Reading a nanobody interface on ribosome-binding factor A

An arginine projects from a helix of ribosome-binding factor A from Bacillota, and our starting nanobody drapes its CDR3 loop around it. The loop also runs along a neighboring strand, while CDR1 and CDR2 meet another helix. Every structure and binding change here comes from computer prediction, with nothing measured at the bench.

Target: MNIERVNSELQKRITDILRNDINDPRMDSLGIITIMEVQASSDLDNCKVYISVYGGEAKGNDAIKILQSMSNYIRKLLFERMKIRKVPFLTFHLDNTLDYVSKISSLIDETNKNKK

Starting nanobody: QVQLVESGGGSVQAGGSLRLSCAASGSLSSSSILGWFRQAPGKEREGVAALSLATGRTYYANSVKGRFTVSLDNAKNTVYLQMNSLKPEDTALYYCAALNFLEGSRGREIGYLYWGQGTQVTVSA

Predicted starting complex, target first:
């Protein structure tokens, strides 16, 4: 299994877990979480999850601390649901383009209004 | 799943123009925001331009306003980046991206960014 397929599957599974399987009320403070990119190491020891947050009360590094506190639970669910040789430990990082989501905030807001 | 394939990169002298294309395959939701990112060697990846599928509205980074135009051809499911008046600092690997918003069972909304493989743009002085 090549690393690009692993990264794609991890991103998909982590997204599904965050959408559907986390009951911690601190998730409400994050607003809209966007998974920007996932980078697993070739030995699958570690996986960097790059995220951006928008519209929540928790900012920057505080949002990362909240997500990181859930990483072991997320990893447990990945282990139960994925068929890969091993499941990496997760670290959450603000995306280097952190400003992108905030800079397009009017597009996001207008798109969300149009959905209603 | 959405797959994005960029094309149209190349080398050009300062002041020149290039048009990048990004063919999307798979199902984009009507709430998707399509955009372009770039990354120069040794620099952080940055957002360049975006277009909302729902509203047609656009965003441009200040460094490219007036020079770059993002557009969509719905018939070909292809987004374009027209780059005019190119400068050496525009040299980078350019990525097409699609930002979807996915709603979960608890009404929670998560963004998911699909990436293309990138196409190189090189602008010589």
């Amino acid at each position: 299994m090549n690393i690009e397929r692993v990264n794609s599957e991890l991103q998909k599974r982590i997204t599904d877990i965050l959408r559907n399987d986390i009951n911690d009320p601190r998730m409400d403070s994050l607003g809209i979480i966007t998974i920007m990119e996932v980078q697993a190491s070739s030995d699958l020891d570690n996986c960097k999850v790059y995220i951006s947050v928008y519209g929540g009360e928790a900012k920057g590094n505080d949002a990362i601390k909240i997500l990181q506190s859930m990483s072991n639970y997320i990893r447990k669910l990945l282990f139960e649901r994925m068929k890969i040789r091993k499941v990496p430990f997760l670290t959450f990082h603000l995306d280097n383009t952190l400003d992108y989501v905030s800079k397009i905030s009017s597009l996001i807001d207008e798109t969300n209004k149009n959905k209603k | 799943q959405v797959q994005l394939v960029e094309s149209g990169g190349g080398s050009v002298q300062a002041g020149g123009s290039l048009r990048l294309s990004c063919a999307a395959s798979g199902s984009l939701s009507s709430s998707s925001i399509l955009g372009w990112f770039r990354q120069a060697p040794g620099k952080e990846r940055e957002g360049v331009a975006a277009l909302s599928l729902a509203t047609g509205r656009t965003y441009y980074a200040n460094s490219v306003k007036g020079r770059f135009t993002v557009s969509l051809d719905n018939a070909k499911n292809t987004v374009y980046l027209q780059m005019n008046s190119l400068k050496p600092e525009d040299t980078a690997l350019y990525y097409c991206a699609a930002l979807n918003f996915l709603e979960g069972s608890r009404g929670r909304e998560i963004g998911y960014l699909y990436w293309g493989q990138g196409t190189q743009v090189t602008v010589s002085a």

Residues are numbered sequentially along each chain, without an antibody numbering scheme. All replacements are in the nanobody, and each trial builds on the current lead, the best design so far.

Would G104S with R106S be a predicted gain or loss for binding? In CDR3, G104 grazes target R19 and N20, and R106 hydrogen-bonds to target N23.

Result: A loss. S104 rests against R19, but S106 finds no steady partner, and the nanobody's S105 loses its backbone hydrogen bond to target N20. Either the missing bonds or the loss of glycine's flexibility could be responsible.

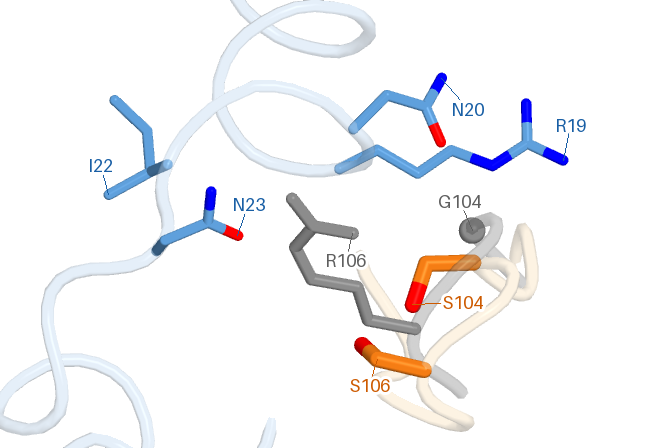
G104S and R106S near target R19, N20 and N23, with old side chains gray, new ones orange and target residues blue. Each close-up shows one of several predicted models, with close polar atoms joined by dashes; the text goes by what most predictions agree on, which may be fewer bonds.

How does an E109I variant bind in the model, compared with the starting design? E109, in CDR3, forms a salt bridge with target K115.

Result: More tightly, and it becomes the current lead. I109 packs against target I32, N112 and K115. Covering nonpolar surface is probably worth more here than a salt bridge that must compete with water.

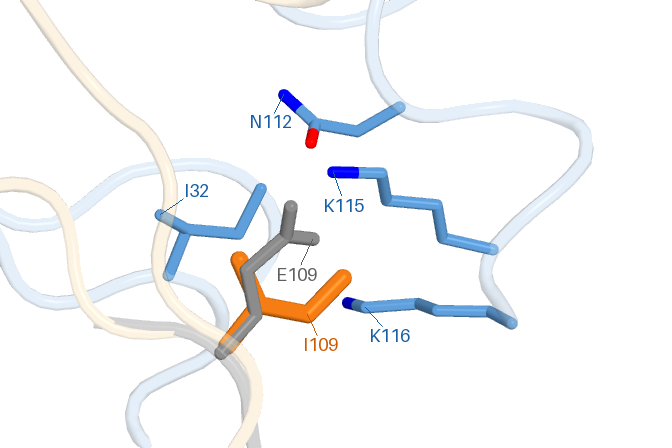
E109I beside target I32, N112 and K115.

Is a variant with S31N and I109G a stronger or weaker predicted binder? S31, in CDR1, brushes target T111 and K115, while I109 makes the contacts just described.

Result: Much weaker. N31 remains at the fringe. G109 makes a backbone hydrogen bond with target I33 but has no side chain to pack, and contacts with target Q11, T15 and R19 disappear elsewhere. A looser CDR3 is a plausible cause, though N31 may contribute.

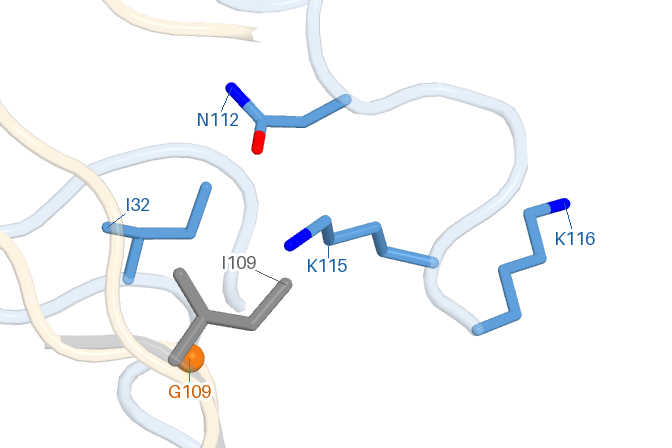
I109G beside target I32, N112 and K115.

Would L102A help or hurt predicted binding? L102, in CDR3, lies against target R19.

Result: It hurts. A102 still touches R19, but the nanobody's R108 stops packing there. Alanine probably covers too little of the target arginine's long hydrocarbon stem.

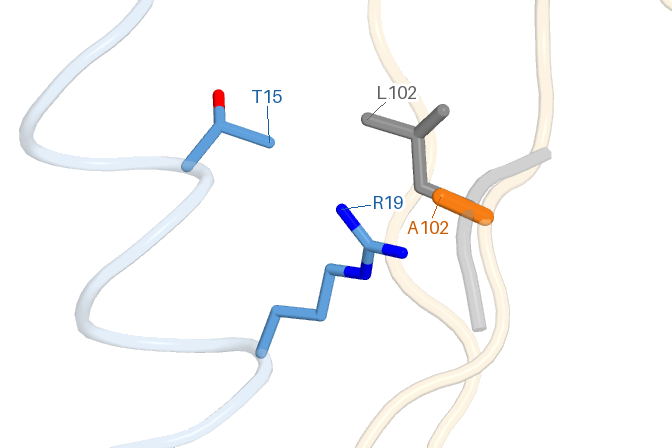
L102A near target T15 and R19.

How does Y59F compare with the current lead? Y59, in CDR2, packs against target K103, I104 and L107.

Result: Modelled binding is about the same, so the lead stays. F59 keeps K103 and I104 but loses L107, suggesting that the tyrosine hydroxyl adds little.

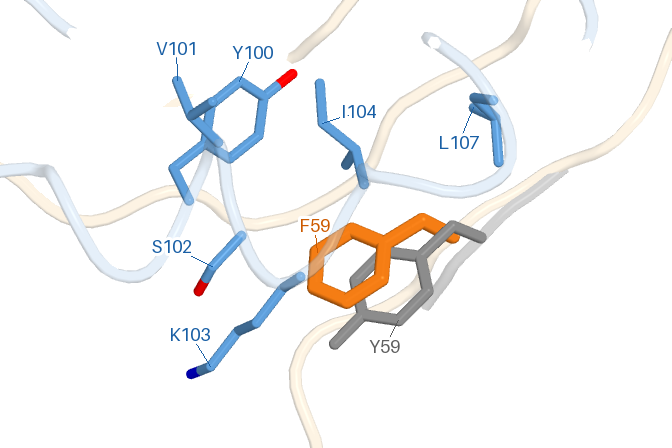
Y59F near target K103, I104 and L107.

Does L102D make a stronger or weaker predicted binder? Again the residue replaced is the leucine resting on target R19.

Result: Much weaker. D102 touches R19 and forms a salt bridge with it, but the nanobody's S105 loses a hydrogen bond to the R19 backbone, and its R57 stops packing on target E110. As with alanine, the likely problem is lost nonpolar cover, now with the added cost of stripping water from a charge.

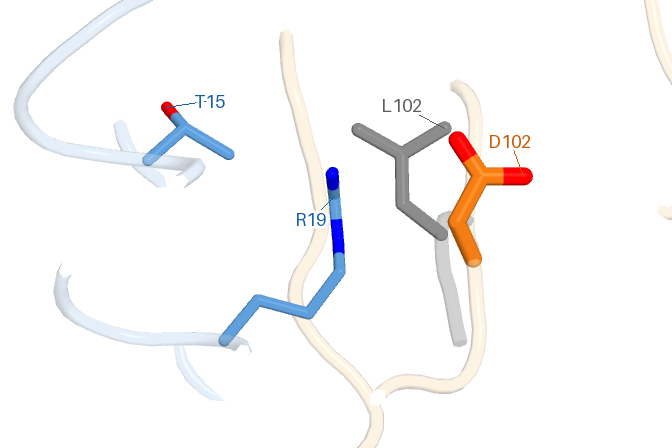
L102D near target T15 and R19.

Would S105P with R106S be a gain or a loss in the model? In the lead's CDR3, S105 hydrogen-bonds with target R19 and N20, while R106 only skims target N23 and D28.

Result: Neither one. P105 trades those bonds for packing on N20, and the new serine has no lasting contact. Elsewhere, the nanobody's Y59 gains a hydrogen bond to the target's own S106. Proline's rigidity may offset the lost bonds, and R106 looks dispensable, at least in this pairing.

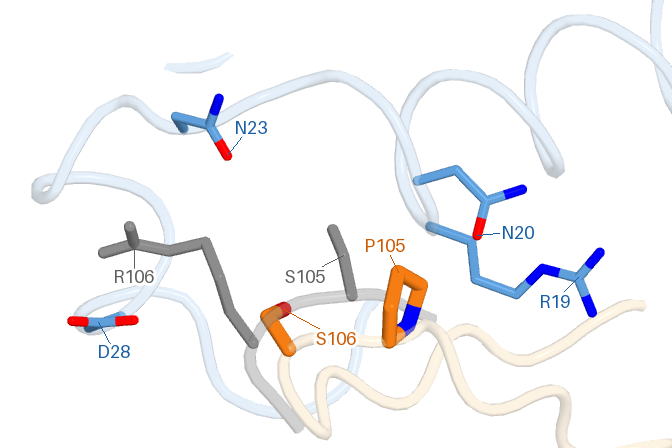
S105P and R106S near target R19, N20, N23 and D28.

How is an S31I variant expected to bind relative to the lead? S31 sits in CDR1, just within reach of target T111 and K115.

Result: About equally well. I31 makes no steady contact, and the nanobody's S52 loses its hydrogen bond to T111. A hydrophobic side chain presumably gains nothing without a surface to cover.

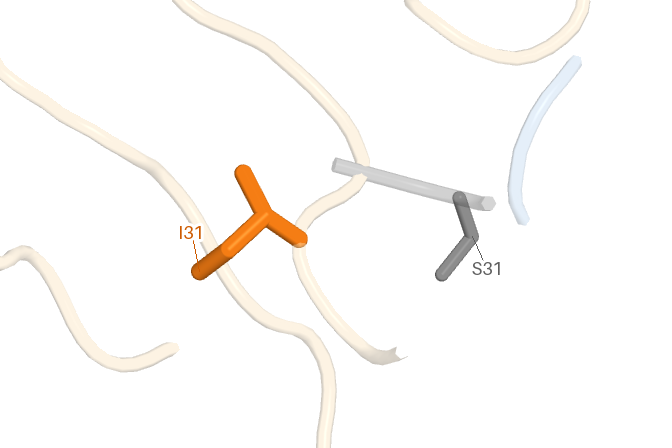
S31I, with the old nanobody laid onto the new pose and no target residue close enough to draw.

Is the combination of L102F and L113M stronger or weaker by prediction? L102 rests on target R19. Farther along CDR3, L113 packs on target M36 and uses its backbone to hydrogen-bond with target Q11 and I35.

Result: Stronger, and both replacements join the current lead. F102 stays on R19, while M113 keeps the leucine's contacts and also reaches target L98. An aromatic face suits arginine, and flexible methionine can extend into nearby nonpolar space, but this trial cannot divide the credit.

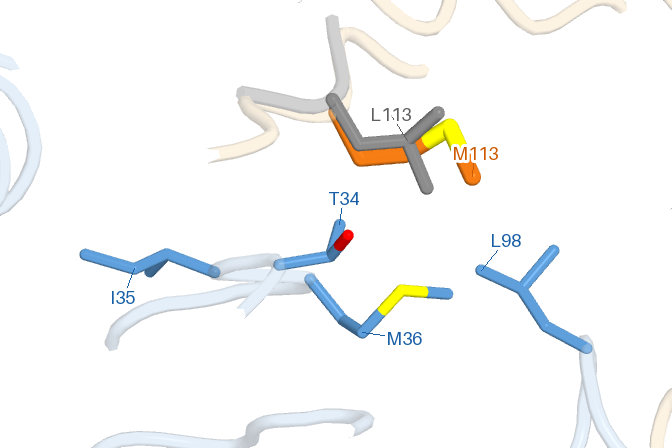
L113M near target I35, M36 and L98.

Would S52Q raise or lower predicted binding? S52, in CDR2, hydrogen-bonds to target T111.

Result: Neither, to any clear degree. Q52 keeps that bond, packs on target L107 and hydrogen-bonds to its backbone, while the nanobody's L99 loses contact with target I108. The changes may cancel.

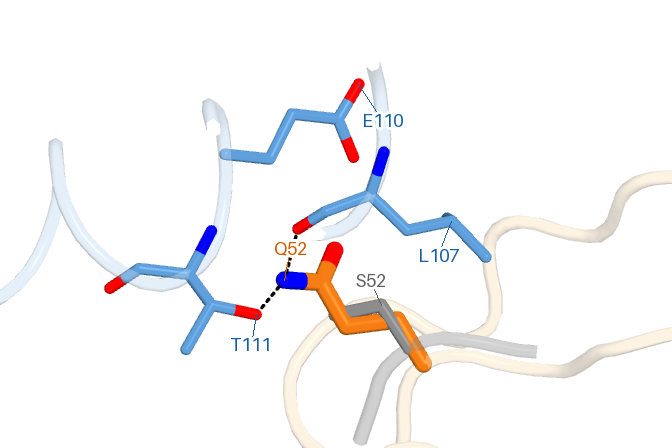
S52Q beside target L107, E110 and T111.

How does S52I compare with the lead in the model? It replaces the same serine, with its bond to target T111.

Result: It binds much as the lead does. I52 packs on target L107, E110 and T111, while some other contacts along that helix fall away. The position seems to tolerate both polar and nonpolar side chains.

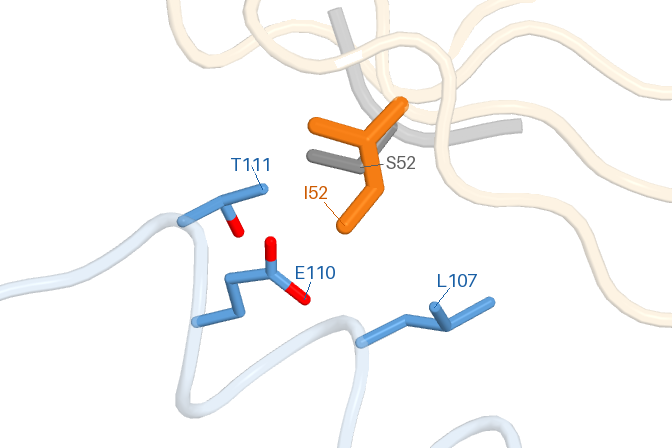
S52I beside target L107, E110 and T111.

Is Y59W a stronger or weaker predicted binder? In the current lead, Y59 lies against target V101, K103 and I104.

Result: About on par. W59 touches the same residues, so the larger ring apparently finds nothing extra. All the aromatics tried here serve similarly.

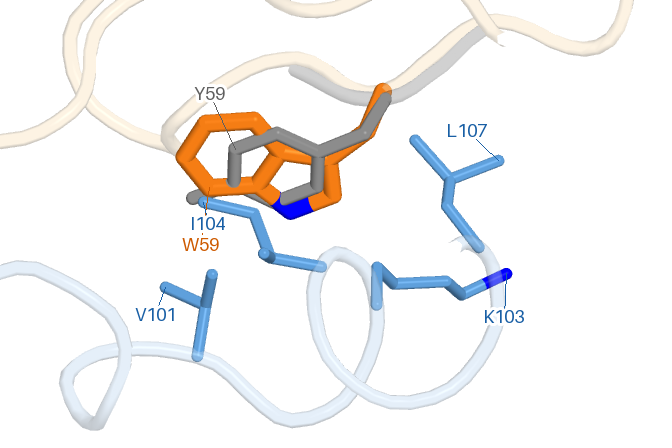
Y59W near target V101, K103 and I104.

Would E103Y be a gain or a loss for modelled binding? E103, in CDR3, packs on target K115, and its backbone hydrogen-bonds to target R19.

Result: A gain, giving a new current lead. Y103 keeps both contacts and adds a hydrogen bond to target N112. Nearby, the nanobody's F102 reaches target T15, and its I109 pairs backbones with target I33. Tyrosine probably suits this spot by offering a broad ring to the lysine and a polar group to the asparagine.

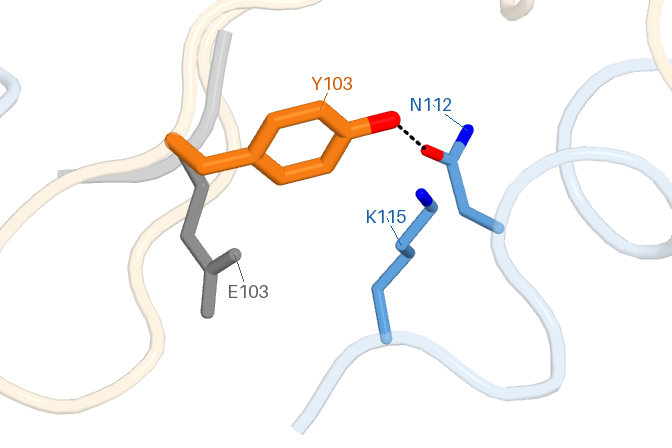
E103Y beside target N112 and K115.

How is an R108Y variant predicted to bind compared with this lead? R108, in CDR3, hydrogen-bonds to the backbone of target L18 and I22 and packs on target R19, I22 and M27.

Result: Far more weakly. Y108 still bonds to both backbone sites and packs on L18 and M27, but no longer on R19 or I22. Arginine's positive charge may better suit the backbone oxygens near the helix end, though the contacts alone do not explain so large a drop.

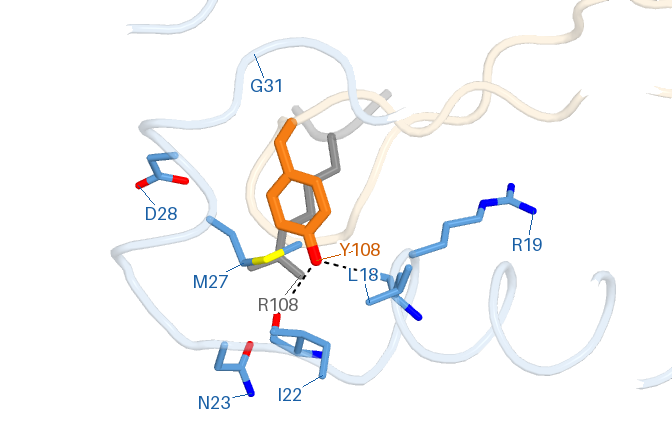
R108Y among target L18, R19, I22 and M27.

Does R108W give a stronger or weaker binder in the model? It replaces the same arginine, anchored to the backbone of target L18 and I22.

Result: Weaker. W108 gives up those bonds, instead packing on target I22, N23 and M27 and hydrogen-bonding to target D28. Neither aromatic matches arginine, which suggests that its charge and slender shape matter.

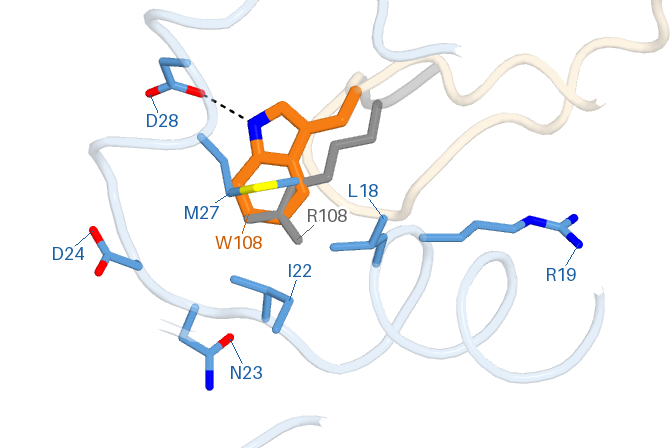
R108W among target I22, N23, M27 and D28.

Would A50Q be a predicted gain or loss? A50, in CDR2, makes only glancing contact with target I104 and L107.

Result: Neither one, and the lead is unchanged. Q50 merely brushes target Y100, so its extra length seems to find no useful partner.

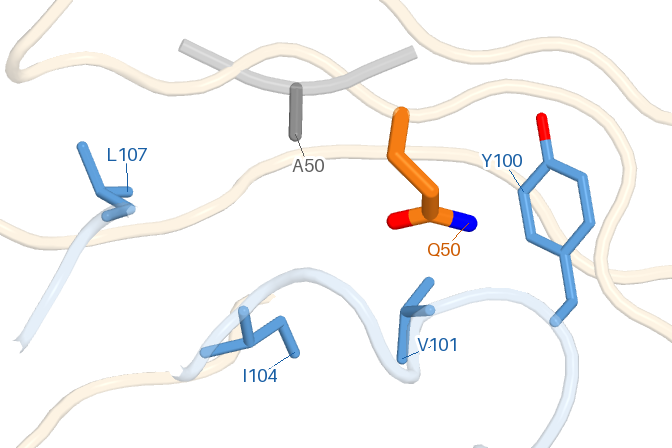
A50Q near target Y100, I104 and L107.

The best design overall carries L102F, E103Y, I109 in place of E109, and L113M, all in CDR3. It is predicted to bind far better than the start, with a confidently modelled interface.

Final nanobody: QVQLVESGGGSVQAGGSLRLSCAASGSLSSSSILGWFRQAPGKEREGVAALSLATGRTYYANSVKGRFTVSLDNAKNTVYLQMNSLKPEDTALYYCAALNFFYGSRGRIIGYMYWGQGTQVTVSA

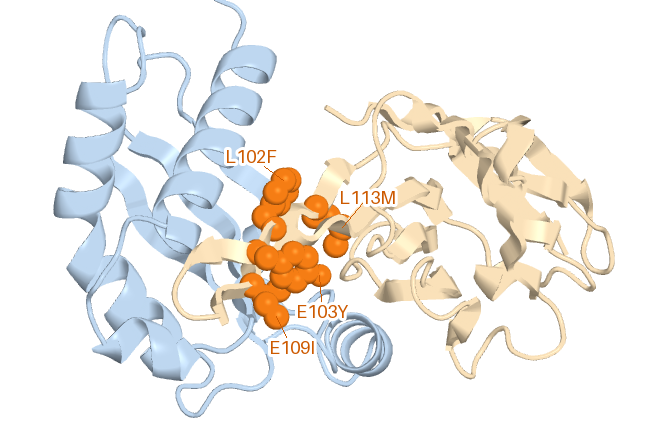
The final complex, with the target pale blue, the nanobody pale orange and the side chains that differ from the start as orange spheres.

What does this target want? The predictions favor a CDR3 that covers target R19 with a large nonpolar side chain at 102, holds the backbone of target L18 and I22 with arginine at 108, and meets target N112 with tyrosine at 103 and isoleucine at 109. Methionine at 113, tested only alongside F102, fits against target M36 and L98. Beneath these, the nanobody's I110 packs between helix and strand, and the backbone at 109, 111 and 113 pairs with target I33 and I35.

Outside CDR3, the predictions accept any of the aromatics tried at 59 and show no preference among the residues tried singly at 31, 50 and 52. They argue against alanine or aspartate at 102, aromatics at 108 and probably glycine at 109. Above all, they discourage placing an acid somewhere just because a target lysine or arginine is near: at 102, 103 and 109, a bulky uncharged side chain fares better.